# Tuning a nanobody against an SgcJ/EcaC family oxidoreductase

The target is an SgcJ/EcaC family oxidoreductase from Streptomyces antibioticus.

Target sequence: MNIDTADIKAIEAIVATAERTQRAKDAEGFLALFHPDALWTTAHGKVLIGFDAIAEFTRTVLPAANWDGDVTYEAIHIEFLRPDVAAVKIRQIYHATEGDSEGSPLYVMTKQADGTWLLHAGQNTEVRV

Starting nanobody, numbered sequentially along the chain: QVQLQESGGGLVQAGGSLRLSCTASGRTLSNFNFGWFRQAPGKEREFVATVSSRSGSTDYADSVKGRFTISRDNAKNTVYLQMNSLKPEDTAVYYCAAIEYRGGGPFGADVYWGQGTQVTVSS

Predicted starting complex, target first:
């Protein structure tokens, strides 16, 4: 399987946009990254099926987030399962005055017919130390 | 199991004031925000105000900034929303929420909702 450098850059740009919109509490900017049929599970097991469920949840939790620190997202591994399907391991750090907390979600991204990539599935996971 | 109970809704004239209360009971929450949301007929539920359980910092939707004040009484596990200079556009069902964060940003949250209290502002 030939890996296209443009696809790697597009996937990294999605991760960077997810970080930026989360940091800015920009719910609509974050939601624009999602496939309409996306599937998501939160870090404590709440199942969100389809864009409407994801949007309702995001529009609740993101504006109400009152972070006193910073958020970083890092794509630590990109695995192409098919030329148009990628599994992406993310390291999320919430940097707070009283210490960091970490997530290690799995994102599945799909390439659309027009060449754009979208978040199609996600499983958030809390890292316990 | 976390239960939220709102009170204090009612009918008020434009320019008036109203104070909402919400008391949390059941399991103790350690790292959470209280939030107020509202839903007008035919509209989506929207954010109104939040207060952090730890730092006490607050944030408000632009539409209510300067008119509404969120506060909490930690001893009573209660959050308040003081609503001043009320407008007919503030008419909605107001919902209390507890948003418990367990790591990893907003998608690390669990949300507990109250049943809502009606606020009606007459012109």
């Amino acid at each position: 399987m030939n890996i296209d450098t443009a696809d790697i850059k597009a996937i990294e740009a999605i991760v960077a946009t997810a970080e930026r919109t989360q940091r800015a509490k920009d719910a609509e900017g974050f939601l624009a990254l999602f496939h309409p049929d996306a599937l998501w599970t939160t870090a404590h097991g709440k199942v969100l099926i389809g864009f409407d469920a994801i949007a309702e949840f995001t529009r609740t939790v993101l504006p109400a987030a009152n972070w006193d620190g910073d958020v970083t997202y890092e794509a630590i591994h990109i695995e192409f399962l098919r030329p148009d399907v990628a599994a992406v391991k993310i390291r999320q750090i919430y940097h707070a005055t009283e210490g960091d907390s970490e997530g290690s979600p799995l994102y599945v991204m799909t390439k659309q017919a027009d060449g754009t990539w979208l978040l199609h599935a996600g499983q958030n996971t809390e890292v316990r130390v | 199991q976390v239960q939220l109970q709102e009170s204090g809704g009612g009918l008020v004239q434009a320019g008036g004031s109203l104070r909402l209360s919400c008391t949390a009971s059941g399991r103790t929450l350690s790292n959470f925000n209280f939030g107020w949301f509202r839903q007008a007929p035919g509209k989506e539920r929207e954010f109104v105000a939040t207060v952090s359980s730890r730092s006490g910092s607050t944030d408000y939707a632009d539409s209510v900034k300067g008119r509404f004040t969120i506060s909490r009484d930690n001893a009573k596990n209660t959050v308040y929303l003081q609503m001043n200079s009320l407008k007919p556009e503030d008419t909605a069902v107001y919902y209390c929420a507890a948003i418990e964060y367990r790591g990893g940003g907003p998608f690390g949250a669990d949300v507990y909702w109250g049943q809502g209290t009606q606020v009606t502002v007459s012109s």

All structures and changes in binding here come from computation, and none from measurement.

Round 1. With G105D, the binder's predicted hold on the target tightens. The original glycine, in the binder's CDR3 loop, only grazes target W67, whereas aspartate rests against target Y94 and hydrogen-bonds to it. Nearby, binder F107 takes over from P106 in touching target Q22 and leaves target W40 and I54. A short carboxylate is a natural partner for a tyrosine hydroxyl, which may explain the gain. The swap joins the parent sequence, the best design so far.

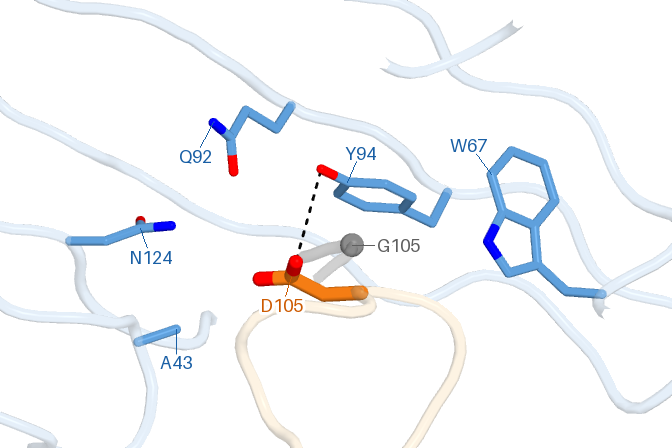
G105D near target W67, Q92 and Y94, with the old residue in gray, the new one in orange and target residues in blue. Dashes in these pictures mark polar contacts in a single prediction; the text follows the consensus of the predictions, so the two can differ.

Round 2. Relative to the parent sequence, G108N makes the modelled interaction stronger. This CDR3 glycine has little contact with target H44, while asparagine settles against it. The amide probably helps by giving the histidine ring a polar surface to lean on. Two contacts drop away, the salt bridge from binder E44 to target R59 and the packing of binder R102 against target H44, but the swap is carried forward.

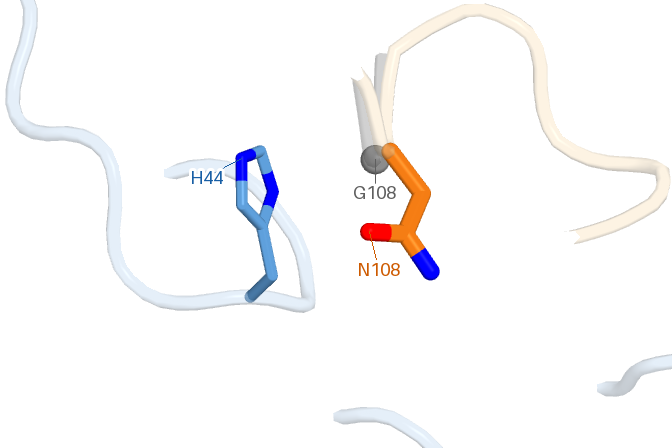
G108N beside target H44.

Round 3. The computed grip of the D105E variant loosens sharply. Glutamate keeps the charge but is one carbon longer, and it trades contact with target Y94 for hydrogen bonds to target Y73, Q92 and N124. Meanwhile, binder F107 loses target Q22 and T42. Reaching the new partners may pull the loop out of its seat, at a cost the hydrogen bonds cannot repay. Aspartate stays.

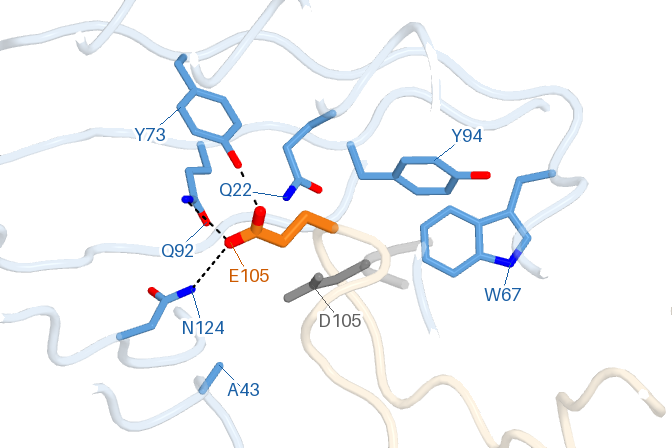
D105E among target Y73, Q92, Y94 and N124.

Round 4. With D105I, the binder's hold is predicted to loosen. Isoleucine still lies against target Y94, but it also brings a hydrocarbon up to the charged target residues E102 and E126. Although a few contacts appear elsewhere in CDR3, binder Y101 loses its hydrogen bonds to the target backbone at V61 and A65. A branched, greasy side chain seems a poor match for this polar spot, and the swap is dropped.

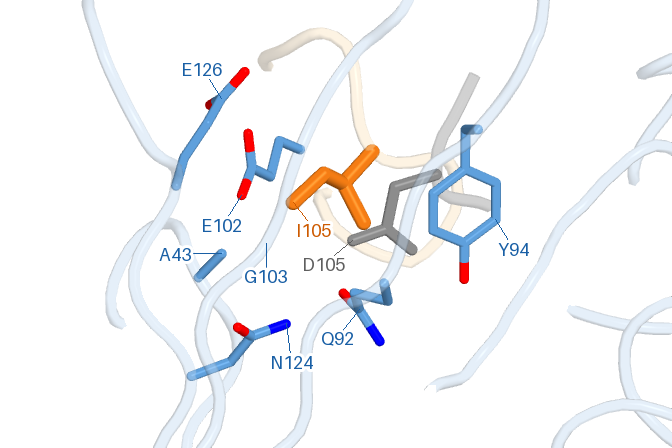
D105I with target Y94, E102 and E126.

Round 5. Compared with the parent sequence, P106Y makes the predicted interaction much weaker. This CDR3 proline nestles among target L62, A65, W67 and Y94. Tyrosine keeps those neighbours and adds hydrogen bonds with target Q22 and G69, yet binder D105 slips off target Y94 and binder F107 off target Q22. The compact, rigid proline may position the residues on either side in a way that a bulky tyrosine cannot. Proline is retained.

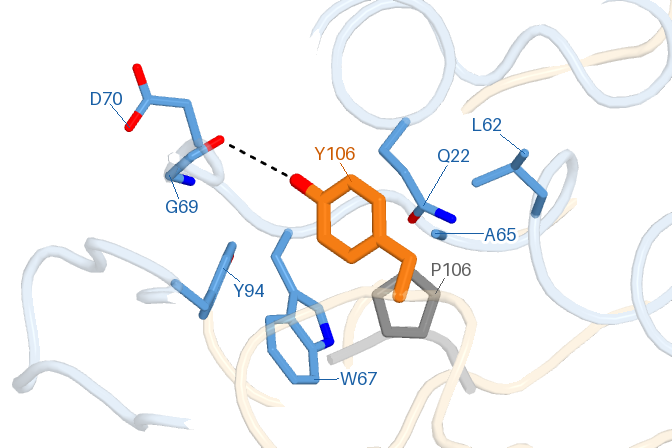
P106Y among target Q22, L62, W67, G69 and Y94.

Round 6. The modelled grip of the Y101I variant loosens greatly. In the parent sequence, this CDR3 tyrosine hydrogen-bonds to the backbone of target V61 and A65 and presses against both, as well as target W67. Isoleucine has neither ring nor hydroxyl and only brushes A65. Binder N33, F47 and T50 also lose contacts with target A64 or N66, suggesting that the tyrosine steadies a wider patch. The swap is set aside.

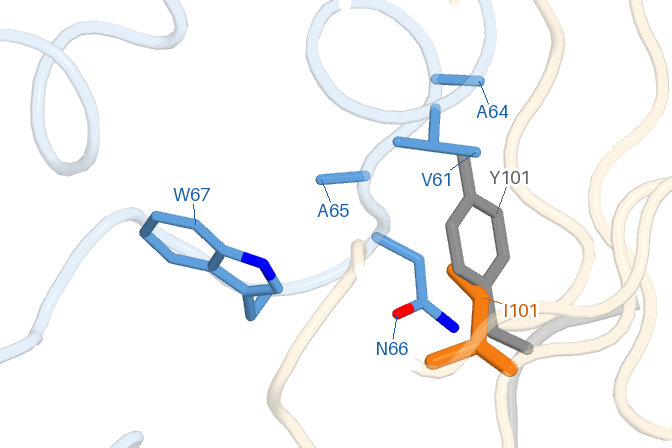
Y101I alongside target V61, A65 and W67.

Round 7. With S52I, the computed hold on the target loosens. The serine, in the binder's CDR2, scarcely reaches target N66, and isoleucine makes fuller contact. However, binder T50 and S57 lose their own contacts with N66, and T50 gives up its hydrogen bond to the backbone of target A64. The added bulk appears to displace useful neighbours, so serine remains.

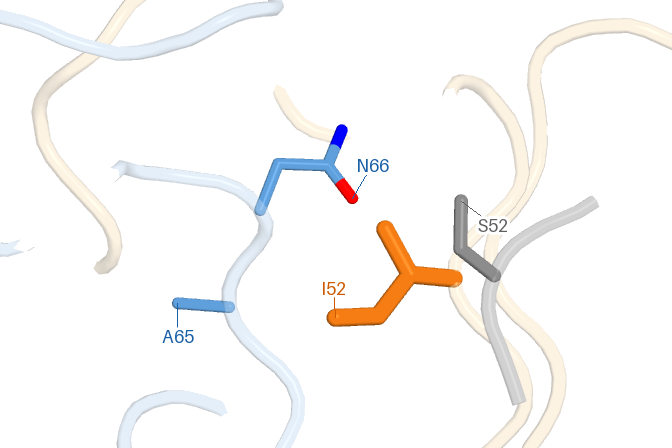
S52I next to target A65 and N66.

Round 8. Against the parent sequence, D105S makes the expected interaction weaker. Serine touches target Y94 as aspartate does, but binder Y101 comes away from target W67 and binder N108 from target H44. Being small and polar seems insufficient here, and the charge or reach of aspartate may matter too. The parent sequence stands.

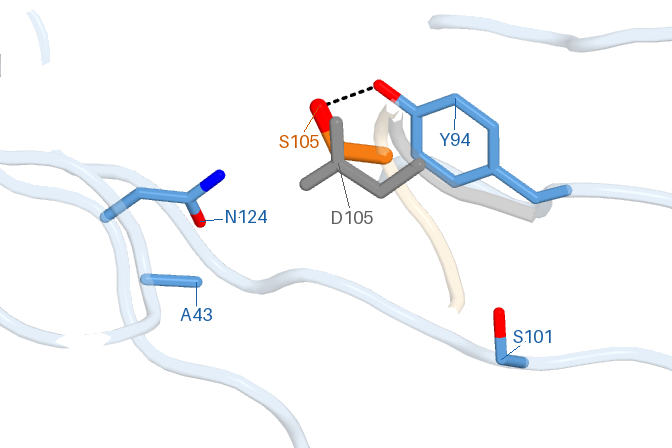
D105S near target A43, Y94, S101 and N124.

Round 9. The predicted grip of the D105P variant loosens considerably. Proline keeps contact with target Y94 and adds target W67, but binder P106 loses Y94, and binder F107 loses target Q22 and T42. Two prolines in a row restrict the backbone and may force the loop into a less suitable shape. Proline's side chain also cannot hydrogen-bond. This swap is left behind.

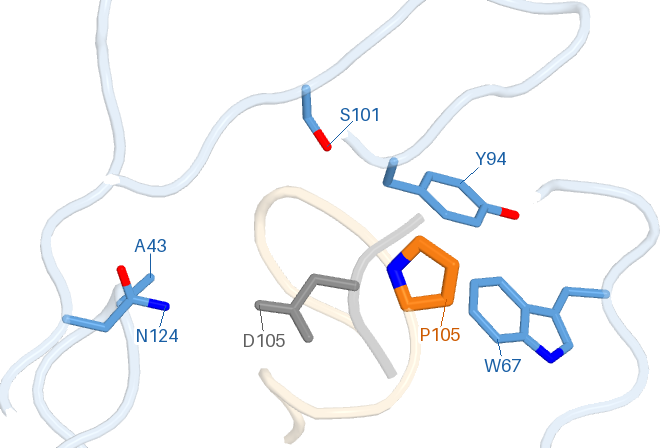
D105P beside target W67 and Y94.

Round 10. With S57V, the binder's modelled hold is essentially unchanged. This CDR2 residue hydrogen-bonds to target N66 through its own backbone, and valine preserves the bond. That probably explains why exchanging a polar side chain for a small hydrophobic one matters so little. The parent sequence keeps its serine.

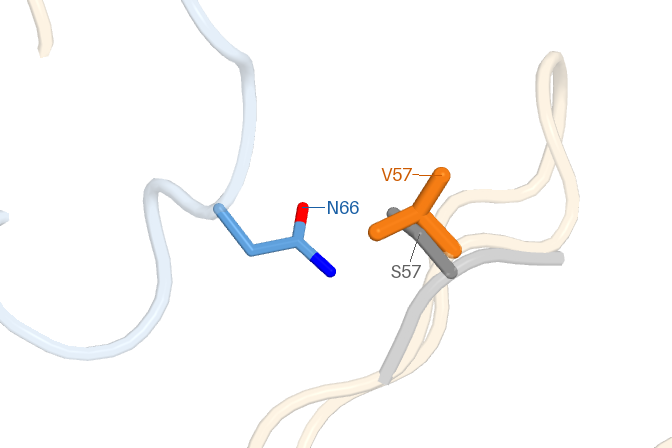
S57V with target N66.

Round 11. Relative to the parent sequence, S52M makes the computed interaction weaker. Methionine leans on target N66, which serine only skims, but binder N33 loses its hydrogen bond to that residue. The salt bridge from binder R54 to target E98 also goes, as does the contact of binder Y101 with target W67. Both flexible methionine and branched isoleucine fall short, which points to size or hydrophobicity as the trouble. Serine stays.

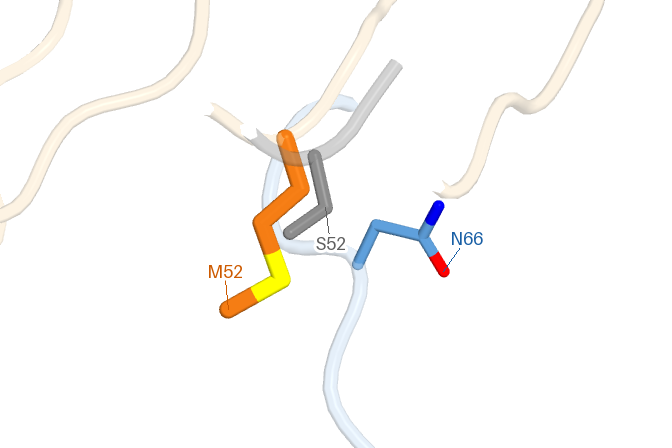
S52M beside target N66.

Round 12. The grip of the G103S variant is predicted to tighten. This CDR3 position hardly meets the target: glycine grazes target W67, and serine grazes target W67 and S101. Elsewhere, binder framework residue R45 gains a salt bridge to target E56, while binder F107 loses target T42. The local contacts do not explain the improvement, though serine may help by making the loop less floppy. The swap enters the parent sequence.

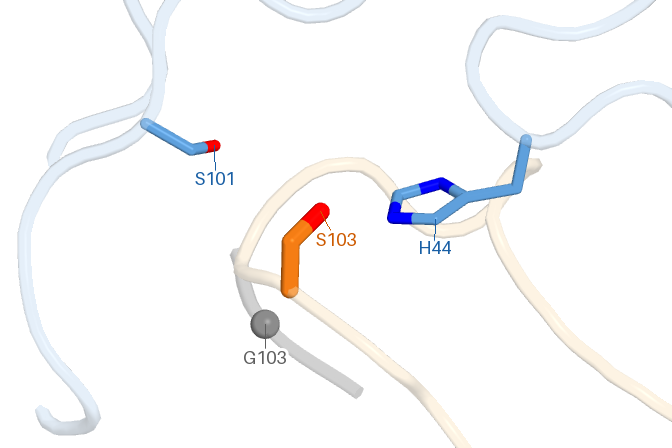
G103S near target H44 and S101.

Round 13. With D59E, the expected hold on the target loosens. Either acid at this CDR2 position makes only glancing contact with target N66. The differences lie elsewhere, as binder T50 loses its hydrogen bond to the backbone of target A64 and binder P106 parts from target A65. Any harm from the longer side chain therefore looks indirect. Aspartate is kept.

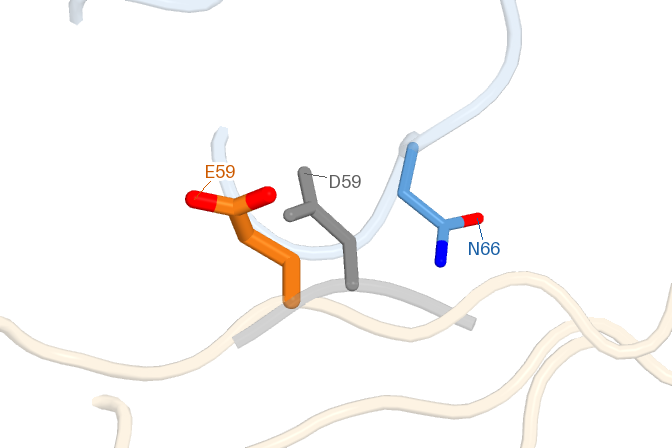
D59E next to target N66.

Round 14. Compared with the parent sequence, Y101W makes the modelled interaction far weaker. Tryptophan covers target V61, A64 and A65, but lacks tyrosine's hydrogen bonds to the target backbone and its contact with target W67. Binder T50 and R45 lose contacts too. Together with the isoleucine result, this suggests that the site needs tyrosine's particular shape and hydroxyl more than hydrophobic bulk. Tyrosine remains.

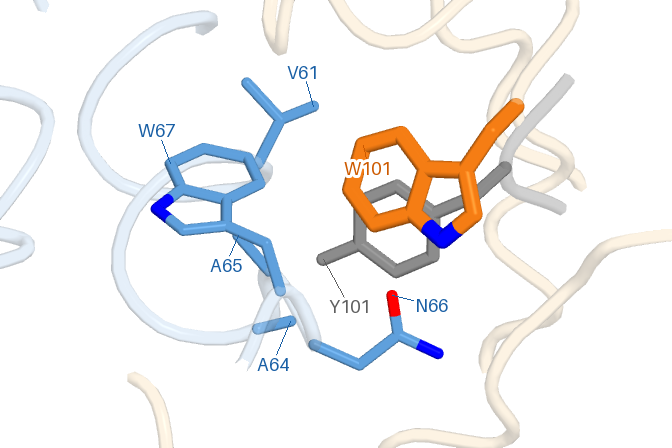
Y101W among target V61, A64, A65 and W67.

Round 15. The computed grip of the R102K variant loosens. In the current parent sequence, this CDR3 arginine lies against target H44, whereas lysine finds no lasting partner. The hydrogen bond from binder D105 to target Y94 and the salt bridge from binder R45 to target E56 are among the other losses. Since the charge is the same, arginine's flat guanidinium group may be what suits the histidine ring. The swap is discarded.

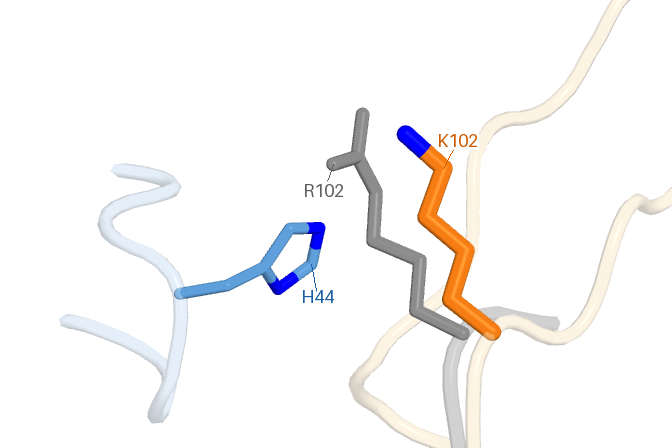
R102K beside target H44.

The best design overall carries G103S, G105D and G108N, each replacing a glycine in CDR3. It is predicted to bind far better than the starting nanobody, and its interface is modelled with confidence.

Final sequence: QVQLQESGGGLVQAGGSLRLSCTASGRTLSNFNFGWFRQAPGKEREFVATVSSRSGSTDYADSVKGRFTISRDNAKNTVYLQMNSLKPEDTAVYYCAAIEYRSGDPFNADVYWGQGTQVTVSS

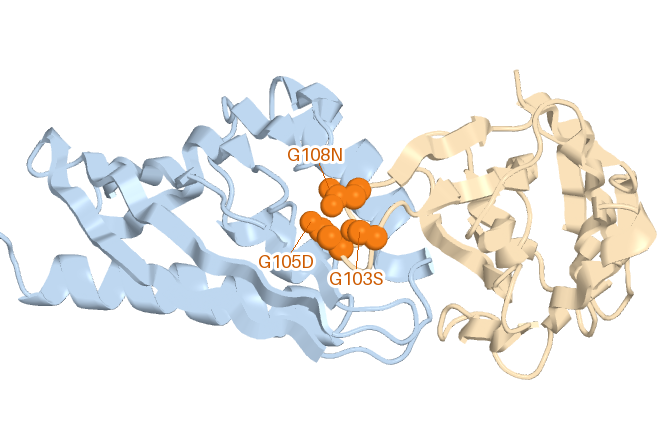
The whole final complex, with the target in pale blue, the binder in pale orange and the side chains that differ from the start as orange spheres.

The predictions favor a binder whose CDR3 carries most of the interface. They prefer tyrosine at 101, bonding to the backbone of target V61 and A65, and compact proline at 106, among target L62, A65, W67 and Y94. Aspartate at 105 suits target Y94 better than the longer, smaller, greasier or more rigid alternatives tried. Arginine at 102 and asparagine at 108 both meet target H44, and serine is preferred to glycine at 103.

Other binder contacts appear in the model but are untested by swaps. F107 fills a largely hydrophobic site lined by target F30, F57 and V61, while binder F37, I99, V111 and W113 surround target T60. Binder N33 and T50 hold target A64 and N66. Around that last patch, the predictions favor a small serine at binder position 52 and the shorter acid at 59, and they tolerate valine at 57.

The predictions argue against extra bulk at binder positions 52 and 106, and against assuming that similar residues are interchangeable at 59, 101, 102 or 105. On this target, a side chain that gains contacts of its own often costs its neighbours theirs, so the favored designs keep the surrounding loop seated.